# Antibody Fv variants against a Nonomuraea mobile element protein

The target was a mobile element protein from Nonomuraea, possibly a single domain of it.

Target sequence: MGINVELLRHEPPARPLAKGKRQERPVFTVLEQVIDWDGLLPQLLGRVYNSGRTPTIDRIDPHGYVIFDEAQVRSLLVELPQLAKVAHEESEQQMVRELQRLSTACLATPGLQLCFNGD

Starting Fv, with VH and VL each numbered sequentially: VH: EVQLVESGGGLVKPGGSLRLSCAASGFTISTSVMHWVRQTPEKRLEWVATITPGRDNTYFPDSVKGRFTISRDNAKNSLYLQMNSLRAEDTAVYYCARQNSFSTILNRPDKFVWGQGTTVTVSS VL: DIVMTQTPLSLSVTPGQPASISCKSSQRVNRPTGNSYLNWYLQKPGQSPQLLIYYASNRYSGVPDRFSGSGSGTDFTLKISRVEAEDVGVYYCMQDLKFPFTFGGGTKVEIK

Folding the sequences together gives this model.
Amino acid sequence: MGINVELLRHEPPARPLAKGKRQERPVFTVLEQVIDWDGLLPQLLGRVYNSGRTPTIDRIDPHGYVIFDEAQVRSLLVELPQLAKVAHEESEQQMVRELQRLSTACLATPGLQLCFNGD
Amino acid sequence: EVQLVESGGGLVKPGGSLRLSCAASGFTISTSVMHWVRQTPEKRLEWVATITPGRDNTYFPDSVKGRFTISRDNAKNSLYLQMNSLRAEDTAVYYCARQNSFSTILNRPDKFVWGQGTTVTVSS
Amino acid sequence: DIVMTQTPLSLSVTPGQPASISCKSSQRVNRPTGNSYLNWYLQKPGQSPQLLIYYASNRYSGVPDRFSGSGSGTDFTLKISRVEAEDVGVYYCMQDLKFPFTFGGGTKVEIK
Repeated sequence: MGINVELLRHEPPARPLAKGKRQERPVFTVLEQVIDWDGLLPQLLGRVYNSGRTPTIDRIDPHGYVIFDEAQVRSLLVELPQLAKVAHEESEQQMVRELQRLSTACLATPGLQLCFNGD
Repeated sequence: EVQLVESGGGLVKPGGSLRLSCAASGFTISTSVMHWVRQTPEKRLEWVATITPGRDNTYFPDSVKGRFTISRDNAKNSLYLQMNSLRAEDTAVYYCARQNSFSTILNRPDKFVWGQGTTVTVSS
Repeated sequence: DIVMTQTPLSLSVTPGQPASISCKSSQRVNRPTGNSYLNWYLQKPGQSPQLLIYYASNRYSGVPDRFSGSGSGTDFTLKISRVEAEDVGVYYCMQDLKFPFTFGGGTKVEIK
């Protein structure tokens, strides 16, 4: 399986954490997702990696995760045409179109974030 | 608007073969993850086949691997399940299911869209 | 294959009383963010399964507040704070992290 892409809304704790306790992980609601069933995104990322044209895309980790804030999503949108140029199959082109849609949706509502959630 | 209609169920003897069909409407089958899910008379649910969009990778649980194959016909917008070497434990209602690869809570799509099912009975 | 184990197999509940259903997976069902790919379905008599909870704790649109999911990793719980007549059916947990997707064995909920 590849890299799932998730539109996130940060959720504060429903009540204050106990004294001396930390929230180990941010709490997020996943509003939308793109599921990368065939591992298309790692292959696409490899085709543009370290090209000098995709510094934001290059930060995506196939085996971990990264969460982009508003400024980073704006940079991502600018770079996505470079990814589209290396999308050869219809399924790869569809993946890029869905990334564009999620990035646009992320920017349409303040406070949303975009996560690339690897394997 | 999305609809899935299964057909081809029936009574078959152990060791026999049967081909199930699923006619899809309201979406293009070649761009979706498609599944076959069965429900036994004991009401257990089992995912029995998956085909991915684009590259048509297929996945099966060990219970049916080597006996079942999944395919799609893009021209007919249809999904198929070929079942060979049928056993009594294959008796079930078989559902066709579409998984929305681009699930969204804001647009309220179901994560999976299920058909009505077709009944397969494997009995002497 | 990831084995999903559900308990109990059946519940007989007086209307207005709570119900609790456990689901345990043979492997962790999360991605690196920690979100669990664990879903809860209800199949009402004569119907196809319908989604109640996704990502372990998120209620699907239109699902009443009396349904709540919790848990992470391998241990998950569905709670119904006050069971109503329309809640009768079979409840299933399901993981959609890895193919093949797998269901729990089901928990039949009946009104007593």

All structures and binding outcomes here were computed, and none was checked by experiment.

## Mutant 1

The VL mutation R to Y at position 31 was predicted to boost affinity for the target. In CDR-L1, arginine had hydrogen-bonded to the backbone of target G2, N117 and G118. Tyrosine kept the packing against target N117 and bonded to target N4 instead, suggesting that a ring with a polar tip suited this site. Elsewhere, VH G54 and R55 gained backbone hydrogen bonds to target D38, while VH S101 lost one to target I35. This became the best design so far.

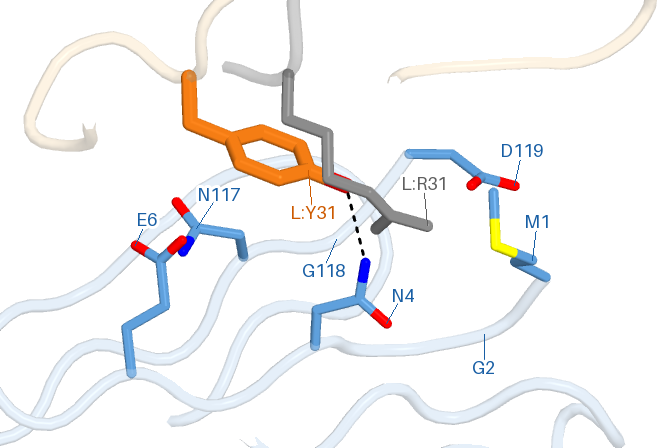
VL R to Y at position 31, with the old side chain in gray, the new one in orange, and target residues including G2, N4, N117 and G118 in blue. Each close-up shows one of several predicted models, with close polar atoms joined by dashes; the text follows the consensus of the predictions, so the two can differ.

## Mutant 2

For the variant combining VH P to L at position 53 with VL Y to D at position 37, predicted affinity fell sharply. VH P53 in CDR-H2 had only grazed target D38, whereas VL Y37 in CDR-L1 had hydrogen-bonded to target E6 and Q33. The mutant could not be placed reliably on the target. Aspartate may have been repelled by target E6, but the two mutations' effects could not be separated. Neither was kept.

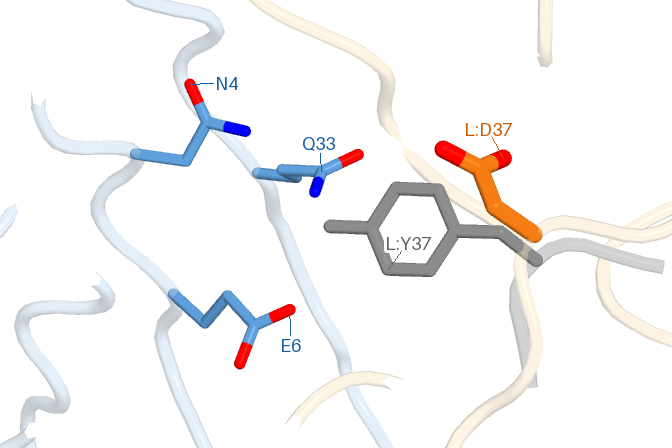
VL Y to D at position 37, with target N4, E6 and Q33.

## Mutant 3

Modeling suggested that, upon changing VL Y to W at position 31, the binder lost affinity. Tyrosine had bonded to target N4 and rested against N117, but tryptophan gave no dependable binding geometry. Its larger ring, which lacks a hydroxyl, probably fitted this polar site less well. Tyrosine stayed.

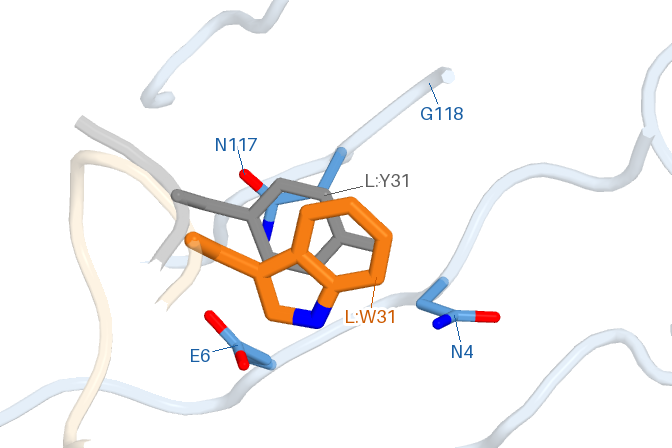
VL Y to W at position 31, near target N4, E6, N117 and G118.

## Mutant 4

When VH R to K at position 55 was made, predicted binding went down. This CDR-H2 arginine had formed salt bridges with target E89 and E92, hydrogen-bonded to Q43 and packed against D38 and L40. The lysine variant's placement was uncertain. Because lysine preserves the charge, the loss suggested that arginine's reach and broad guanidinium group also mattered. Arginine was retained.

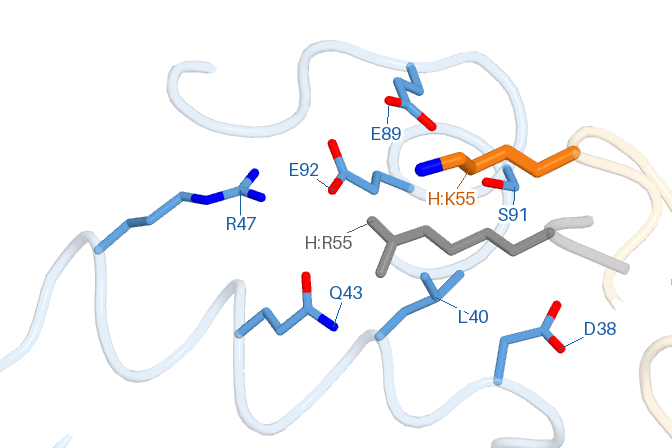
VH R to K at position 55, among target residues including D38, Q43, E89 and E92.

## Mutant 5

With VH R to T at position 55, the modeled complex seemed far more loosely bound than the best design so far. No trustworthy arrangement emerged. Threonine is short and neutral, so it presumably could not replace the salt bridges to target E89 and E92. The mutation was dropped.

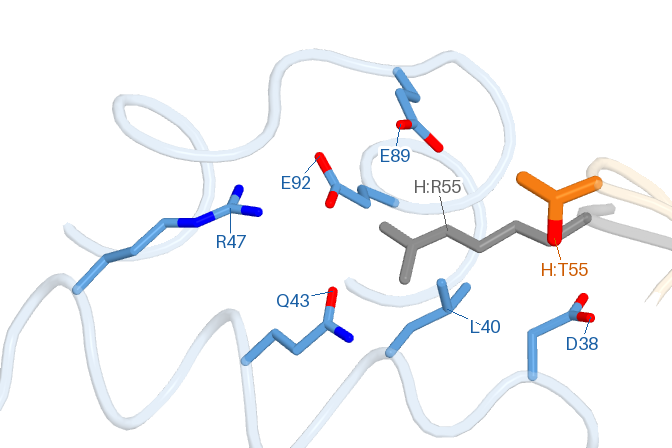
VH R to T at position 55, laid onto the earlier design's pose beside target D38, Q43, E89 and E92.

## Mutant 6

The VH mutation S to A at position 101 left predicted affinity about the same. Both residues at this CDR-H3 position only brushed target I35 and W37, so the serine hydroxyl appeared to contribute little. Packing was gained between VL Y31 and target N4 and lost between VH L106 and target L31. The best design so far kept its serine.

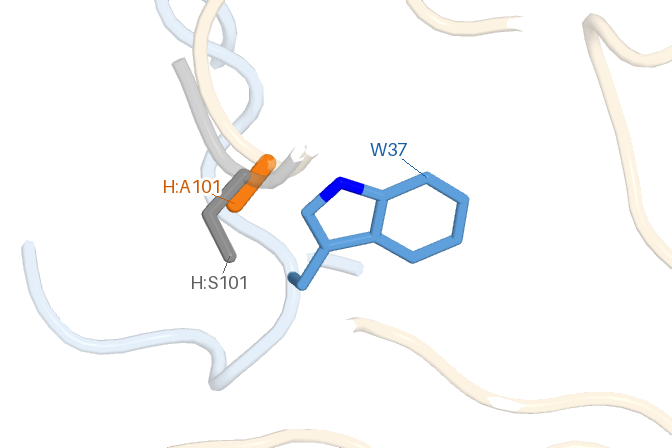
VH S to A at position 101, beside target W37.

## Mutant 7

Predicted affinity for the variant with VH R to H at position 55 dropped steeply, and its contacts could not be assigned with confidence. Histidine is shorter than arginine and mostly uncharged at neutral pH, making it an unlikely partner for target E89 and E92. Together with the milder loss for lysine, this suggested a need for both charge and reach. Arginine again stayed.

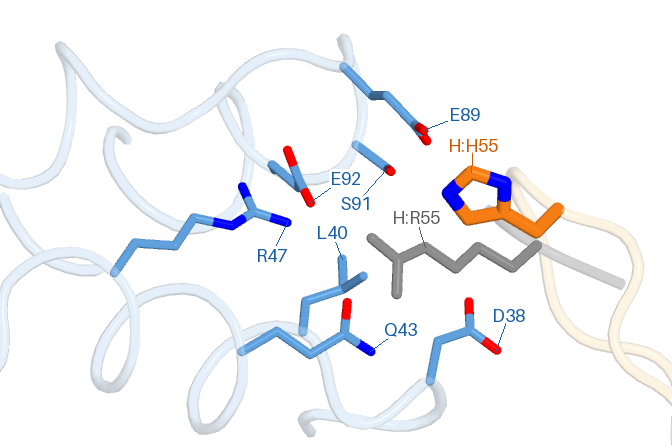
VH R to H at position 55, with target residues including D38, Q43, E89 and E92.

## Mutant 8

Upon VH I to P at position 105 and VH D to G at position 110, modeling suggested that the binder lost affinity. Both lay in CDR-H3. Proline, like isoleucine, made only marginal contact with target L31 and E32. Aspartate had hydrogen-bonded to target Q33 and packed against I35, whereas glycine made no lasting contact. VH F102 also lost its packing on target V34. Removing the aspartate was a plausible cause, though it was not tested alone. The pair was discarded.

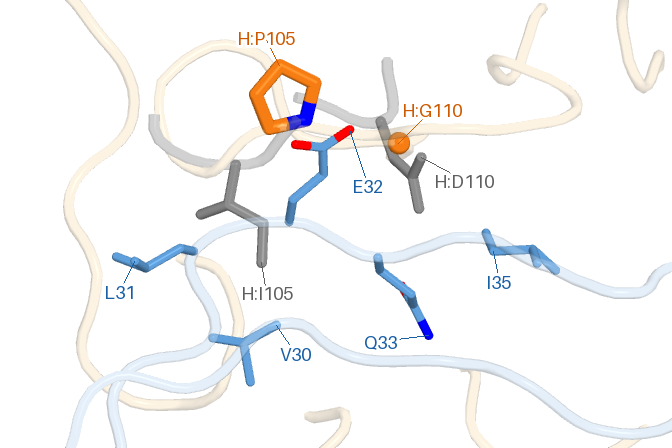
VH I to P at position 105 and D to G at position 110, with target L31, E32, Q33 and I35.

## Mutant 9

When VH I to V at position 105 was made together with VL R to N at position 28, predicted binding went down greatly. VH I105 had lightly touched target L31 and E32, and VL R28 in CDR-L1 had sat near the like-charged target R25. Those contacts did not explain the loss, and the mutant yielded no reliable complex to inspect. Neither mutation was carried forward.

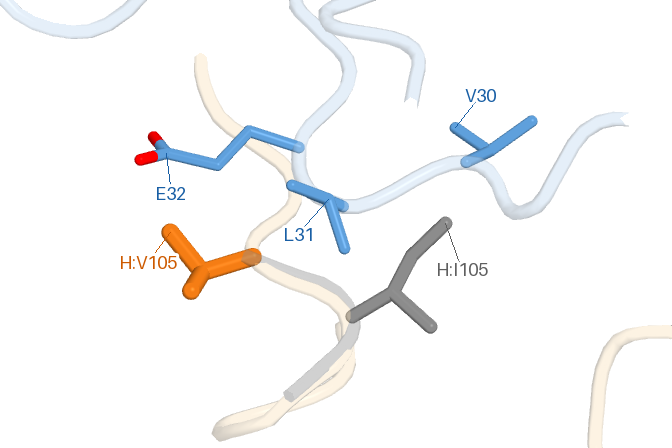
VH I to V at position 105, near target V30, L31 and E32.

## Mutant 10

With VH G to A at position 54, the predicted complex seemed more tightly bound. This CDR-H2 residue kept its backbone hydrogen bond to target D38 and now packed against that residue as well. The added methyl group probably filled a small gap, and may also have steadied the loop. This became the best design so far.

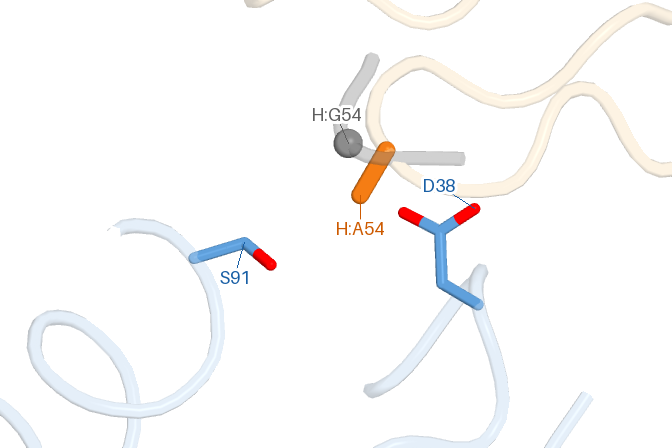
VH G to A at position 54, with target D38 and S91.

## Mutant 11

The VL mutation Y to D at position 37, this time alone, compromised predicted affinity. Tyrosine had hydrogen-bonded to target Q33, while aspartate held no persistent contact. VL Y31 switched its hydrogen bond from target N4 to Q33, and the bonds from VH D110 to target Q33 and from VL T33 to target E6 disappeared. A short acidic side chain near target E6 seemed to unsettle this polar network. Tyrosine was retained.

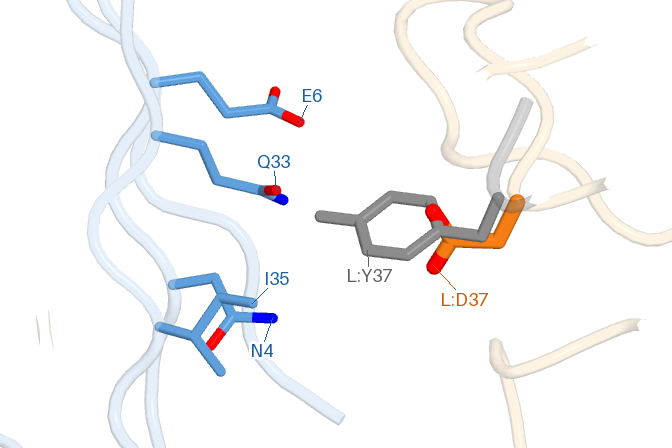
VL Y to D at position 37, with target N4, E6, Q33 and I35.

## Mutant 12

For the variant with VH F to Y at position 102 and VL Y to R at position 31, predicted affinity went down. VH F102 in CDR-H3 had packed against target V34 and E98, which tyrosine only skimmed. The restored VL arginine bonded to the backbone of target N117 and G118 in place of tyrosine's bond to N4. Either mutation could have contributed, since packing loosened at the VH site and arginine had already ranked below tyrosine at the VL site. Both were dropped.

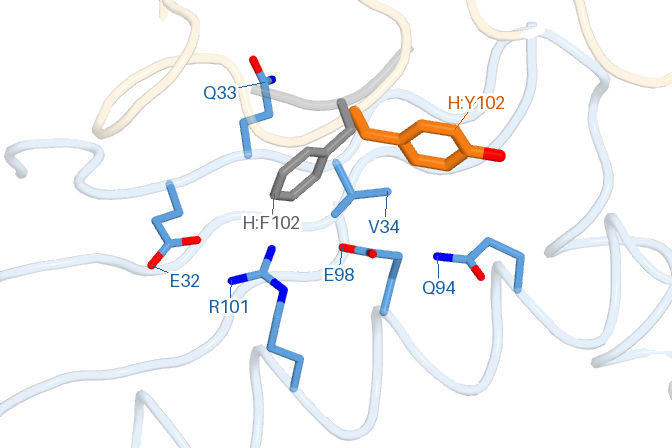
VH F to Y at position 102, among target residues including Q33, V34, Q94 and E98.

## Mutant 13

Modeling suggested that, upon VL N to L at position 35, the binder gained affinity. Both side chains at this CDR-L1 position lay against target V30, but leucine was probably the better match for that nonpolar strand residue. VH F102 gained packing on target M95. A backbone hydrogen bond with target Q33 moved from VH S103 to T104, and VH D110 lost its bond to the same glutamine. The leucine was carried forward.

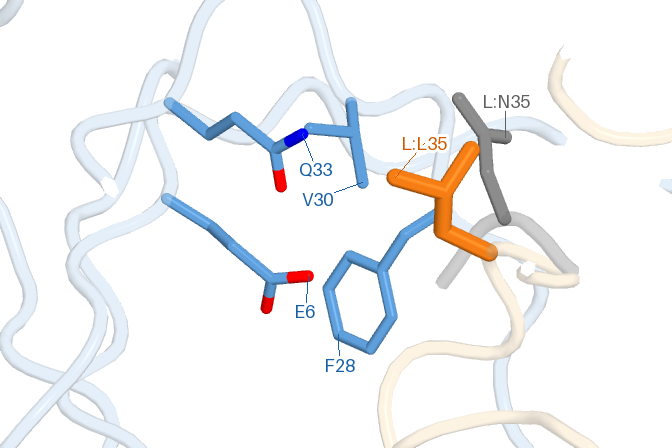
VL N to L at position 35, with target E6, F28, V30 and Q33.

## Mutant 14

When VH V to A at position 33 and VH I to P at position 105 were made together, predicted binding went up. Alanine in CDR-H1 preserved valine's contact with target W37, and VH P53 now met that ring too. Proline at VH 105 packed against target E32, which isoleucine had scarcely reached, and the VH N100 backbone gained a hydrogen bond to target Q33. VH R55 lost its packing on target L40 but no longer sat near the like-charged target R47. Extra room for the tryptophan or a stiffer CDR-H3 may have helped, but neither mutation was tested alone. Both were kept.

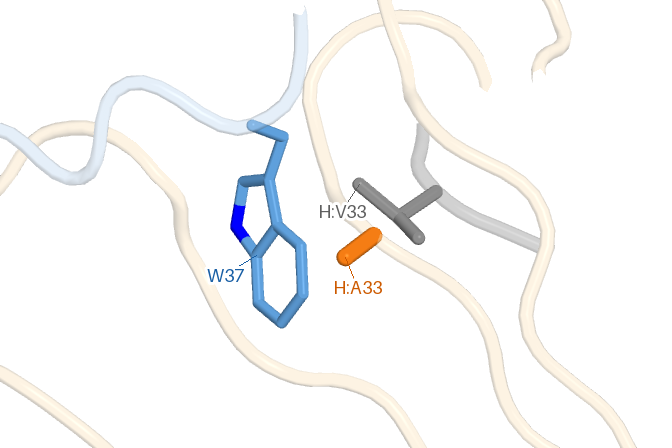
VH V to A at position 33, beside target W37.

## Best overall design

Mutant 14 ranked highest, with far better predicted binding than the start. It carried VH A33, A54 and P105, and VL Y31 and L35.

Final sequence: VH: EVQLVESGGGLVKPGGSLRLSCAASGFTISTSAMHWVRQTPEKRLEWVATITPARDNTYFPDSVKGRFTISRDNAKNSLYLQMNSLRAEDTAVYYCARQNSFSTPLNRPDKFVWGQGTTVTVSS VL: DIVMTQTPLSLSVTPGQPASISCKSSQRVNYPTGLSYLNWYLQKPGQSPQLLIYYASNRYSGVPDRFSGSGSGTDFTLKISRVEAEDVGVYYCMQDLKFPFTFGGGTKVEIK

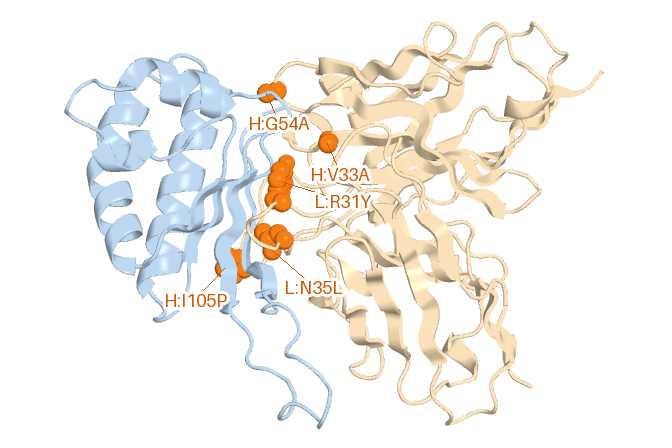
The whole final complex, with the target in pale blue, the binder in pale orange, and side chains that differ from the start as orange spheres.

## What the predictions favored

In VH, the predictions favored arginine at position 55, reaching target E89 and E92, and alanine over glycine at position 54, against target D38. Target W37 was surrounded by VH A33, H35, T52, P53 and Q99 and by VL F101. CDR-H3 paired its backbone with target Q33 and I35 and set the nonpolar ring of VH F102 against target V34, Q94 and E98. VH A33 and P105 were supported only as a pair.

In VL, the models preferred tyrosines at positions 31 and 37 for the polar patch around target N4, E6 and N117, and a hydrophobic leucine at position 35 beside target L8 and V30.

The clearest things to avoid were shorter or neutral replacements for VH R55, tryptophan at VL 31 and aspartate at VL 37. VH L53, Y102, V105 and G110 and VL N28 appeared only in double mutants with weaker predicted binding, so their individual costs remained uncertain.